# A nanobody against a bacterial BACON domain-containing protein

The surface this nanobody covers is a set of β-strands on a bacterial BACON domain-containing protein, with acidic and aromatic side chains in one area and arginines in another.

Target sequence: MKMKNRLLFFGLAALTLIFSCADNKKYAGMYSGVLVMEDGTHDIGITLTESGTAKLSGFHETEIQGDWEKEKVGESKDEGVWASFDFPNYRMRFELSLEDNGLRVIRISLRMKGKTVLRTLKLQKANPFLTRQ

Starting nanobody sequence: EVQLQASGGGLVQAGGSLRLSCAASRSIRSLYEMGWYRQAPGKQRELVASIIRSGSTKYPDSVKGRFAISRDNAENTVYLQMNSLKPEDTAVYYCNTETFRGEDFWGQGTQVTVSS

In silico complex, binder last:
Amino acid sequence: MKMKNRLLFFGLAALTLIFSCADNKKYAGMYSGVLVMEDGTHDIGITLTESGTAKLSGFHETEIQGDWEKEKVGESKDEGVWASFDFPNYRMRFELSLEDNGLRVIRISLRMKGKTVLRTLKLQKANPFLTRQ
Amino acid sequence: EVQLQASGGGLVQAGGSLRLSCAASRSIRSLYEMGWYRQAPGKQRELVASIIRSGSTKYPDSVKGRFAISRDNAENTVYLQMNSLKPEDTAVYYCNTETFRGEDFWGQGTQVTVSS
């Protein structure tokens, strides 16, 4: 911790960092749930870090690295998260609404590499819930 | 809506260097991917460099080792450092971004001309 006479400069920067960390902290965590898709059920996990990185498990044999950002979601513009994951041939995006004890999946979209059109992933059970672990 | 402004193009001798800048109208921390594309007359637009929020970069073989993409979050600016320039690097260079929502925005091009 620096001396008091440097506190004005350090305190302003520290306050900004603390505020940013506190905002991300409420989303950071490990979440898991089940997606019911046409080809069956998928147990998935999403990890969100305070630094804005993410991990996705359950779609492939390996965990996929990604990033997330706080953003408004859904028609009612609720508090939520957009998380993006780059697979070799496509980019997958999760639109997630913040709820008590977890995240509600609003929509999952795909963009094939080199294409402009987003496709919504079809879920047999709409709006699955990812429970905070 | 993201507005992107590219600058830094110009005429440069082969073997020279040039640095392009792309300023964004909102915080680049809130954007998922930023990149540079180029298009020479009669050719398709091609990726030159990209960087995602976590810092991972991509380059095609034609520029790998010569070009470097970087960003300055405080200035809301992404840079393309181009070294060892060749006449075949002559093109209009465009910056672009893809938001976390999957929306694409493009800047106006800046001309780069490499003379032999």

Every structure and outcome here is a computed prediction, and none is a laboratory measurement. Numbering is sequential along each chain rather than by an antibody scheme. Substitutions are always in the binder, and the contact partners named are always in the target. Each mutant is built on and compared with the best design so far, the incumbent, which at first is the starting nanobody.

## Mutant 1: E98D, R101F, G102W

All three positions lie in CDR3. Binder Glu98 forms salt bridges with target Arg91, Arg93 and Arg111. Arg101 rests on Trp82 and hydrogen-bonds to the Lys72 backbone, while the Gly102 backbone bonds to Arg111.

This mutant is predicted to underperform the incumbent by a wide margin, and its pose is uncertain. A shorter acid may not reach the arginines, and two new aromatic rings may crowd the loop.

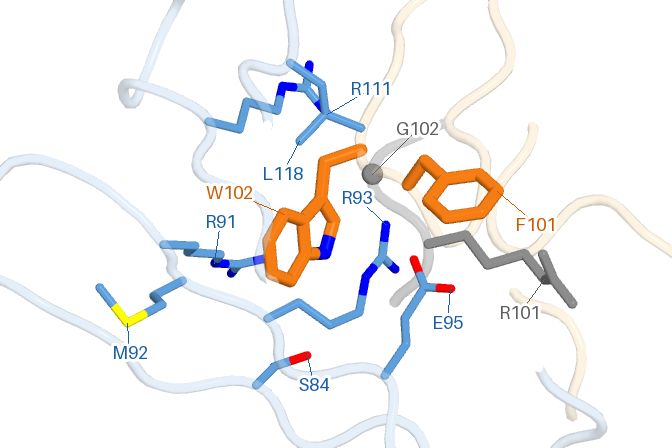
R101F and G102W near target Arg91, Arg93, Arg111 and Leu118, with old side chains gray, new ones orange and target residues blue. These views use one predicted model apiece and draw its polar contacts as dashes; the text goes by what most predictions agree on, which may be fewer bonds.

## Mutant 2: E98K, G102Q, D104Q

Glu98 and Gly102 change again, along with CDR3 Asp104, which forms a salt bridge with target Arg111.

Predicted binding comes out far weaker than for the incumbent, with no reliable pose. Removing two negative charges and adding a positive one plausibly turns attraction to the arginines into repulsion.

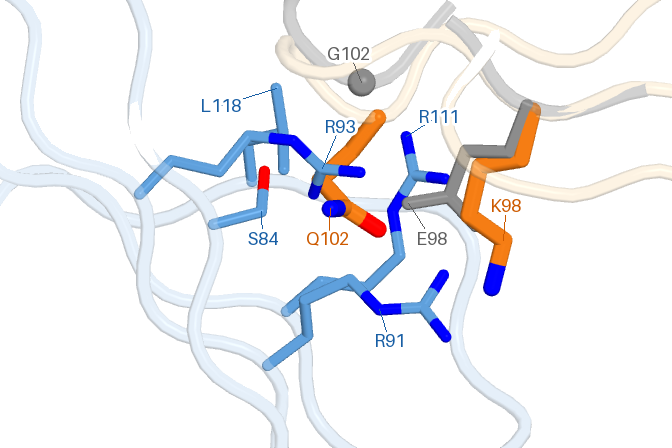
E98K and G102Q, overlaid on the incumbent's pose, near target Arg91, Arg93 and Arg111.

## Mutant 3: Y32F, T99V, F100Y

Tyr32 in CDR1 lies against target Asp67, Ser84, Asp86 and Arg91, and hydrogen-bonds to Asp86. In CDR3, Thr99 and Phe100 make backbone hydrogen bonds to Arg93, and the Phe100 ring nestles among Asp67, Trp68, Glu69 and Trp82.

The mutant's modelled grip loosens sharply, and it cannot be placed with confidence. Each substitution merely adds, removes or replaces a hydroxyl. The Phe100 site may lack room for one, but the three effects cannot be separated.

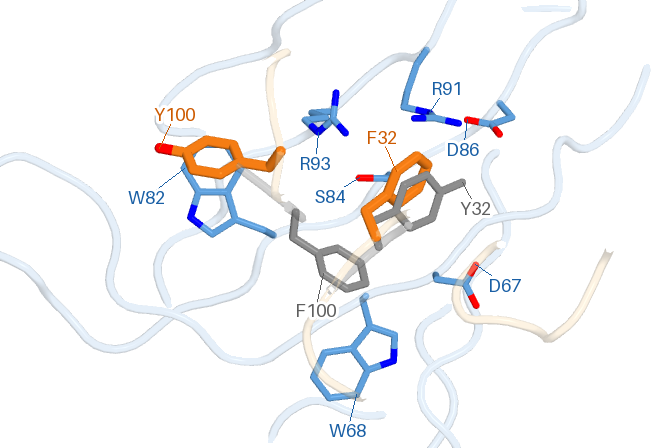
Y32F and F100Y, overlaid on the incumbent's pose, near target Asp67, Trp82, Asp86 and Arg91.

## Mutant 4: Y32R, R53T, F100Y

The same two aromatic residues change, together with Arg53 in CDR2. This arginine pairs with target Glu69, lies against Asp67 and hydrogen-bonds to the backbones of Gly52 and Trp68.

The model indicates that these substitutions likely diminish binding greatly, and it offers no dependable pose. Threonine lacks arginine's reach and charge, and a new arginine at 32 could be repelled by target Arg91.

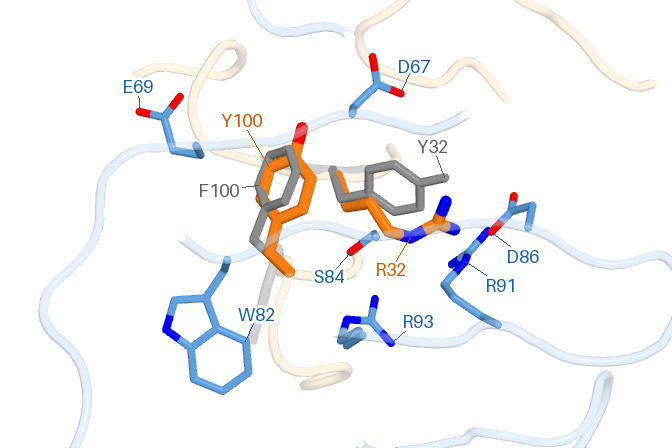
F100Y and Y32R, overlaid on the incumbent's pose, near target Asp67, Glu69, Trp82 and Arg91.

## Mutant 5: R29S, T99S, E103Q

Arg29 in CDR1 only grazes target Glu69. Thr99 bonds to Arg93 through its backbone, and Glu103 in CDR3 has no lasting partner.

For predicted binding, the combination is very harmful, leaving the pose unresolved. Such sparse contacts do not explain so large a loss, although a change in loop shape might.

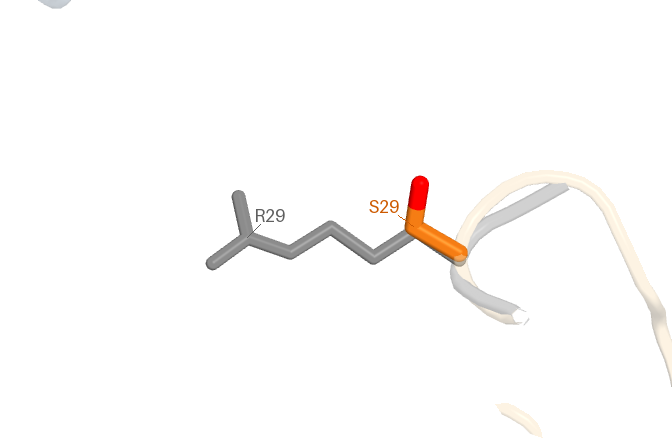
R29S, overlaid on the incumbent's pose, with no target residue close enough to draw.

## Mutant 6: E98V, G102S, D104Q

Glu98 and Asp104 supply CDR3's salt bridges to the target arginines, and Gly102 adds its backbone bond to Arg111.

This binder is expected to fall far short of the incumbent and has no trustworthy pose. Unlike mutant 2, it adds no positive charge, which suggests that losing the acids may be damaging enough, though G102S could contribute.

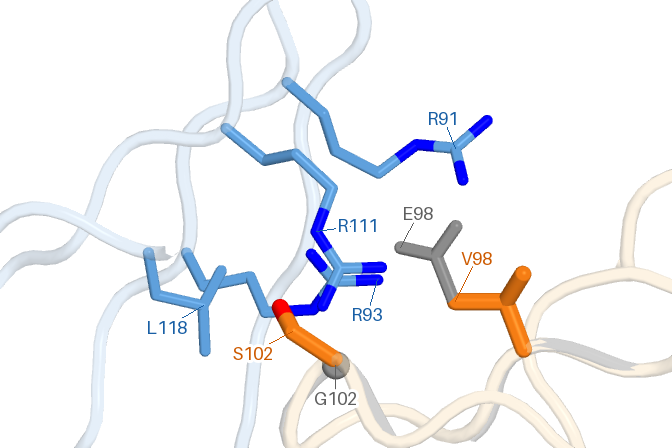
E98V and G102S, overlaid on the incumbent's pose, near target Arg91, Arg93 and Arg111.

## Mutant 7: T99N

Only Thr99 changes. Its one contact is the backbone hydrogen bond to target Arg93.

With T99N, computed binding comes out weaker than for the incumbent. Asn99 just brushes Arg93, and neighbouring Glu98 no longer packs against Arg91. Since a backbone bond is lost, the side chain probably acts indirectly, by influencing how the loop sits in this design.

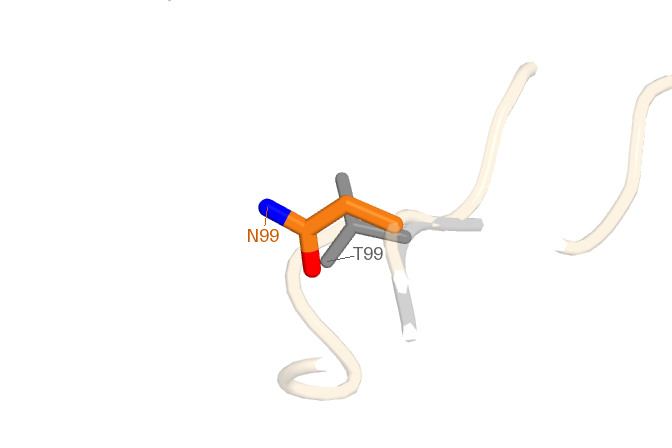
T99N, with no target residue close enough to draw.

## Mutant 8: E98N, T99R, D104Y

Glu98 engages all three target arginines, Thr99 bonds to Arg93, and Asp104 pairs with Arg111.

The predicted grip on the target loosens drastically, and no convincing pose emerges. As in mutant 2, both acids go and a positive charge arrives, a likely mismatch for this basic patch.

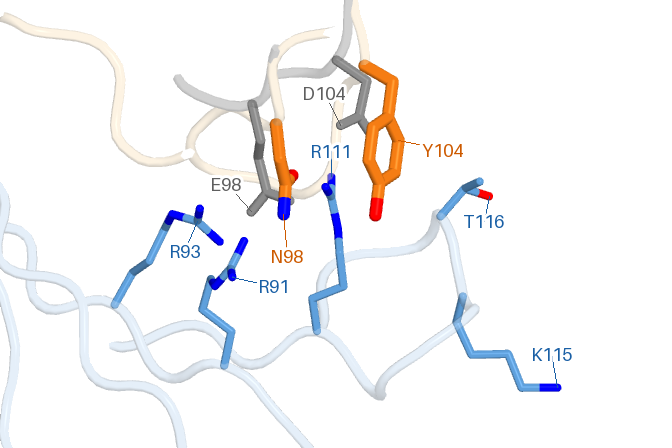
E98N and D104Y, overlaid on the incumbent's pose, near target Arg91, Arg93, Arg111 and Lys115.

## Mutant 9: S56T, K58N, T99N

In CDR2, Ser56 has no persistent contact and Lys58 only skims target Asp86. Thr99 holds its backbone bond to Arg93.

According to the model, this set likely diminishes binding severely, and the placement is uncertain. T99N is unfavorable alone in this background, but the faint CDR2 contacts do not account for the larger drop.

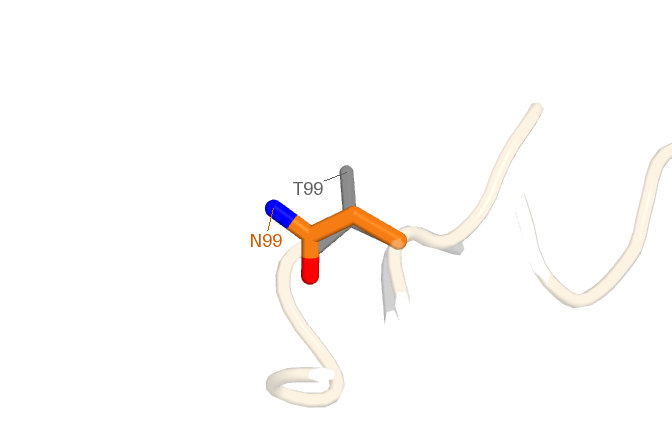
T99N, overlaid on the incumbent's pose, with no target residue close enough to draw.

## Mutant 10: S30D, Y32F, D104W

Ser30 in CDR1 lightly touches target Glu69, Tyr32 hydrogen-bonds to Asp86, and Asp104 pairs with Arg111.

These substitutions are predicted to be highly detrimental to binding, and the pose is unreliable. An aspartate near Glu69 would bring like charges together, while tryptophan cannot replace the salt bridge. Either could contribute, as could the missing tyrosine hydroxyl.

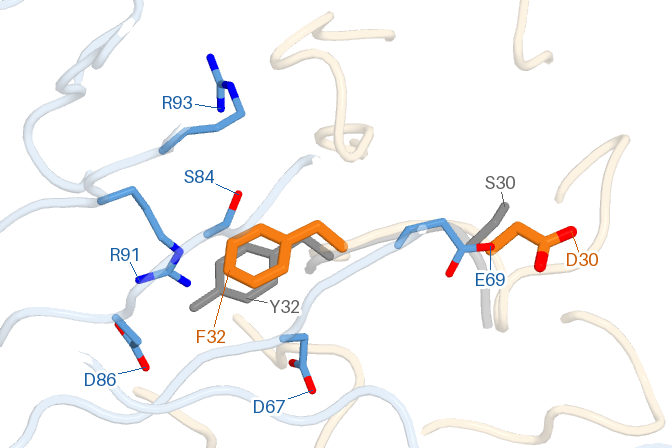
Y32F and S30D near target Asp67, Glu69, Asp86 and Arg91.

## Mutant 11: E103Q

Glu103 in CDR3, which makes no regular contact with the target, becomes its neutral amide.

The binder with E103Q is predicted to roughly match the incumbent, which stays in place. Gln103 also finds no partner, so this charge appears dispensable. The loss in mutant 5 therefore more likely involves R29S, T99S or the combination.

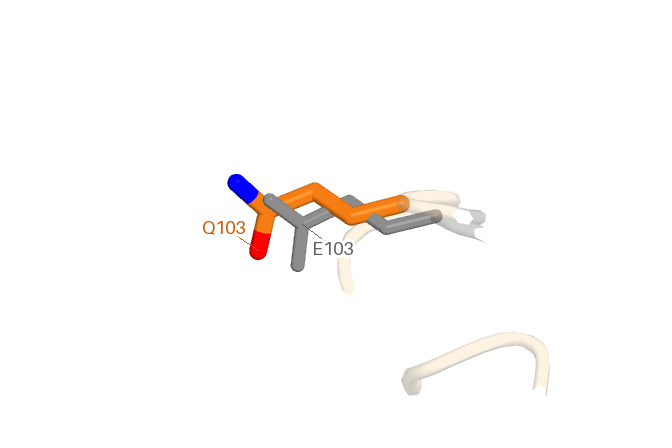
E103Q, with no target residue close enough to draw.

## Mutant 12: S30R, T99N, G102N

Ser30 sits at the edge of target Glu69, while Thr99 and Gly102 bond through their backbones to Arg93 and Arg111, respectively.

Predicted binding comes out stronger, and this mutant becomes the incumbent with all three substitutions. Arg30 lies against Glu69 and forms a salt bridge with it. Asn102 keeps the Arg111 bond, adds hydrogen bonds to Arg93 and Ser109, and packs against Arg93 and Leu118. Binder Phe100 gains Ser84, while Arg101 loses its bond to Lys72.

The new side chains at 30 and 102 plausibly supply the gain, though neither is tested alone. Asn99 now retains the Arg93 bond it loses in mutant 7, so its effect seems to depend on context.

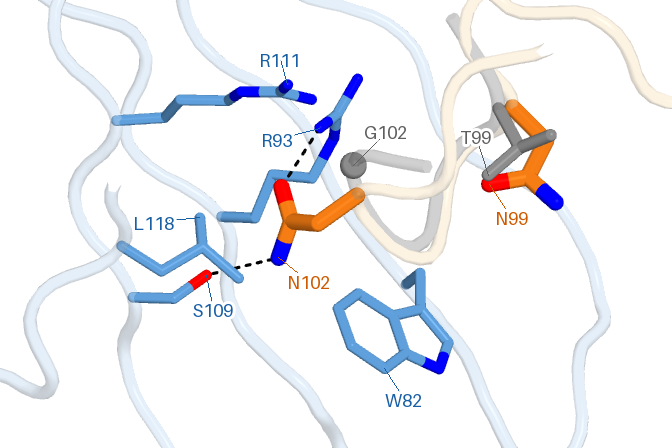
G102N and T99N near target Trp82, Arg93, Ser109, Arg111 and Leu118.

## Mutant 13: R30K, L31F, E103Q

Arg30 pairs with target Glu69, its CDR1 neighbour Leu31 has no steady partner, and Glu103 now grazes Arg111.

The modelled grip tightens, and all three substitutions pass into the new incumbent. Lys30 preserves the salt bridge and adds a hydrogen bond to the target Lys70 backbone. Phe31 stays out of contact, and Gln103 still only grazes Arg111. Binder Arg53 loses its Gly52 bond, and Asn102 its packing against Arg93. Lysine may suit this spot, but the mixed changes leave the cause unclear.

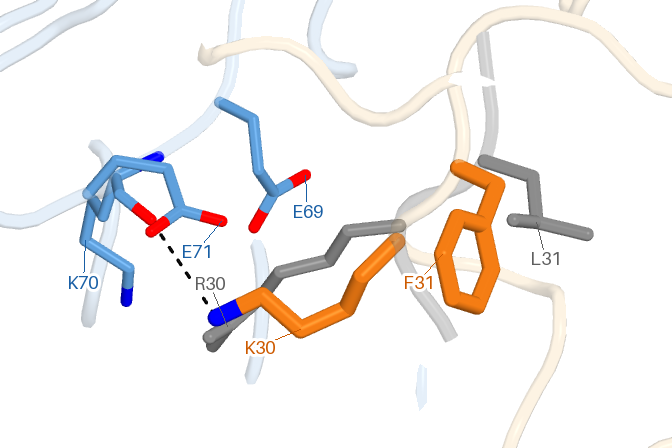
R30K and L31F near target Glu69, Lys70 and Glu71.

## Mutant 14: N99L

Asn99 contributes a backbone hydrogen bond to target Arg93.

The model suggests that N99L likely diminishes binding, so Asn99 stays. Leu99 makes only glancing contact with Arg93. As in mutant 7, a side-chain change costs a backbone bond, again pointing to an effect on loop shape.

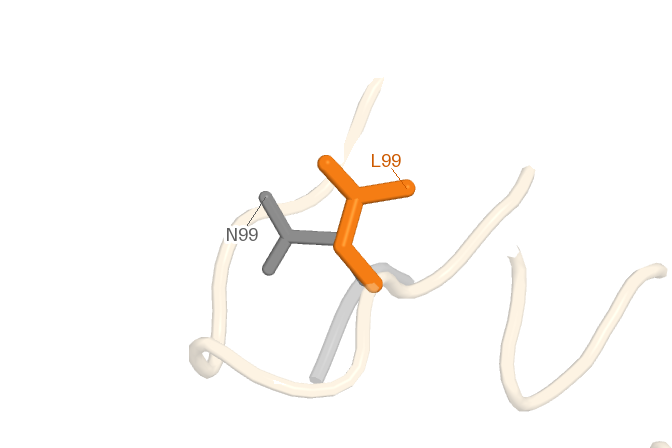
N99L, with no target residue close enough to draw.

## Mutant 15: K30R, Y32T, R53T

Lys30 and Arg53 both pair with target Glu69. Arg53 also contacts Asp67 and the Trp68 backbone, and Tyr32 lies against Ser84 and Arg91.

For computed binding, the combination is very harmful, and the pose cannot be trusted. Arginine at 30 is tolerated in mutant 12, so suspicion falls on the two threonines, which are probably too short to replace the lost contacts.

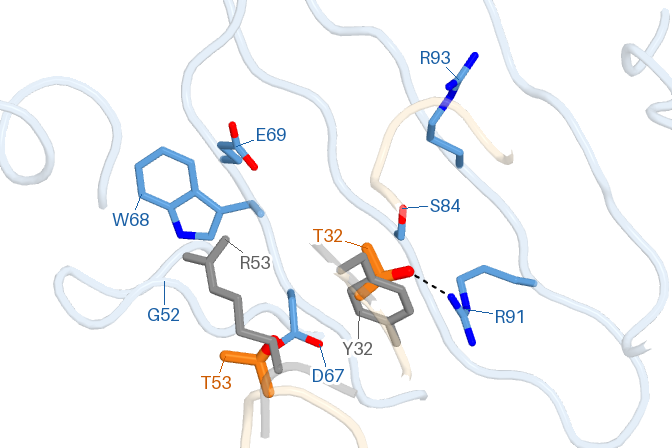
Y32T and R53T near target Asp67, Trp68, Glu69, Ser84 and Arg91.

## Mutant 16: E98D, F100S, N102D

Glu98 now pairs with target Lys115 as well as the three arginines. Phe100 occupies its site beside Trp68 and Trp82, and Asn102 hydrogen-bonds to Arg93, Ser109 and Arg111.

This binder is predicted to underperform the incumbent badly, with no settled pose. Serine would leave the aromatic site largely empty, and aspartate at 98 has less reach. Extra negative charge at 102 apparently does not compensate.

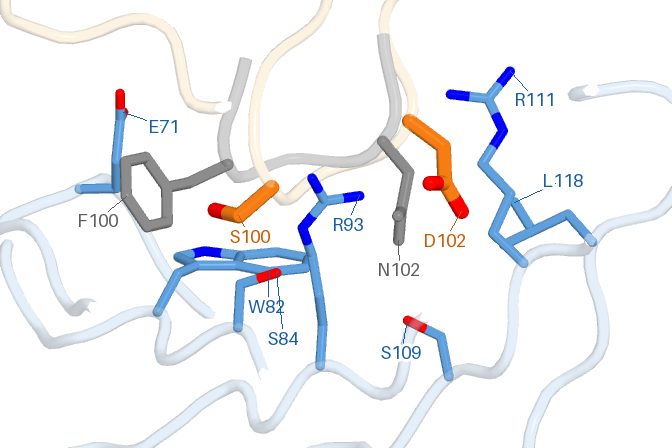
F100S and N102D, overlaid on the incumbent's pose, near target Trp82, Arg93, Ser109 and Arg111.

## Mutant 17: K58V

In the incumbent, Lys58 of CDR2 sits close to target Lys113, another positive charge.

With K58V, predicted binding comes out stronger, and the mutant becomes the incumbent. Val58 packs against Lys113, binder framework residue Leu47 meets Gly114, and CDR2 Ile52 meets Asp86. Relieving the repulsion probably lets this flank settle against the target. The gain comes even though Lys30 loses its Lys70 bond and Tyr32 loses both its Asp67 packing and its Asp86 hydrogen bond.

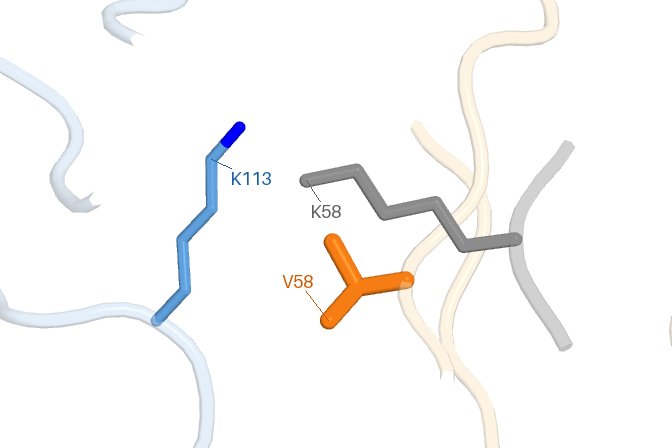
K58V beside target Lys113.

## Mutant 18: Y32L, S56N, N99F

Tyr32 rests on target Ser84 and Arg91, Ser56 skims Asp86, and Asn99 makes the backbone bond to Arg93.

The predicted grip loosens greatly, with no credible pose, and the incumbent stands. Leucine lacks the flat ring that lies against Arg91, and phenylalanine at 99 may disturb the loop as leucine seems to. The share of each substitution is unknown.

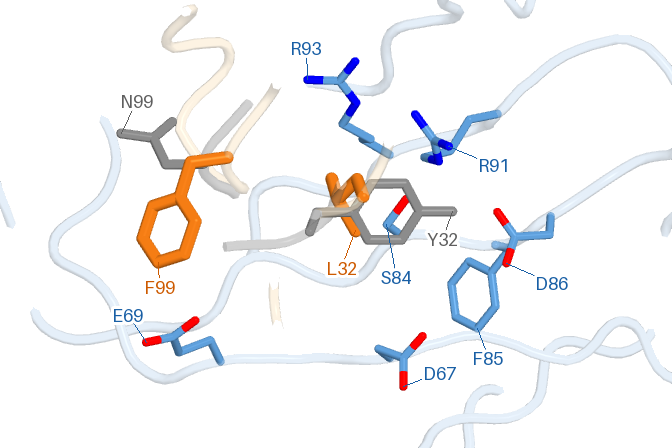
Y32L and N99F near target Ser84, Asp86, Arg91 and Arg93.

## The resulting design

The best design is mutant 17, carrying S30K, L31F, K58V, T99N, G102N and E103Q relative to the start. Its predicted binding is far better than the starting nanobody's, and its interface is modelled with confidence.

Final sequence: EVQLQASGGGLVQAGGSLRLSCAASRSIRKFYEMGWYRQAPGKQRELVASIIRSGSTVYPDSVKGRFAISRDNAENTVYLQMNSLKPEDTAVYYCNTENFRNQDFWGQGTQVTVSS

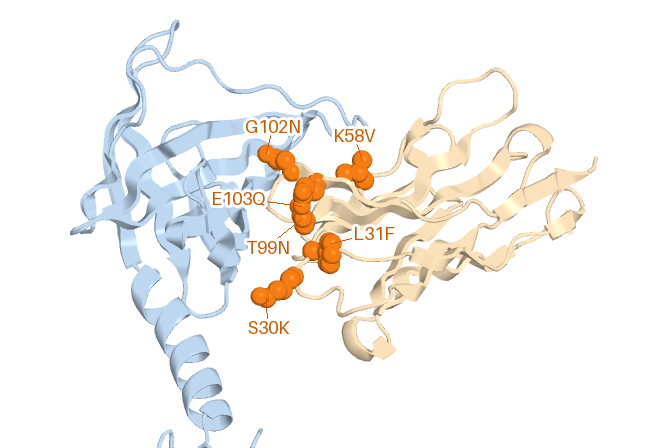
The final complex, with the target pale blue, the binder pale orange and side chains that differ from the start as orange spheres.

## What the target wants from a binder

The predictions favor charges matched to each patch. Binder Glu98 and Asp104 meet the target's arginines, with Glu98 spanning Arg91, Arg93 and Arg111. On the acidic side, Arg53 pairs with target Glu69, Lys30 lies against it, and Arg101 pairs with Glu71 while resting on Trp82.

They also favor keeping two aromatic rings: Phe100 beside target Trp68 and Trp82, and Tyr32 against Ser84 and Arg91. Every mutant altering Glu98, Asp104, Arg53, Phe100 or Tyr32 fares far worse in the model, although each carries other substitutions too.

Elsewhere, the predicted preferences are for a compact hydrogen-bonding side chain at 102, such as asparagine reaching target Arg93 and Ser109, and a small nonpolar one at 58, facing Lys113. Position 99 needs to preserve its backbone bond to Arg93, which threonine or asparagine does depending on the rest of the design. The predictions argue against stripping the acids at 98 and 104, placing like charges opposite target Lys113 or Glu69, and putting large hydrophobic residues at 99.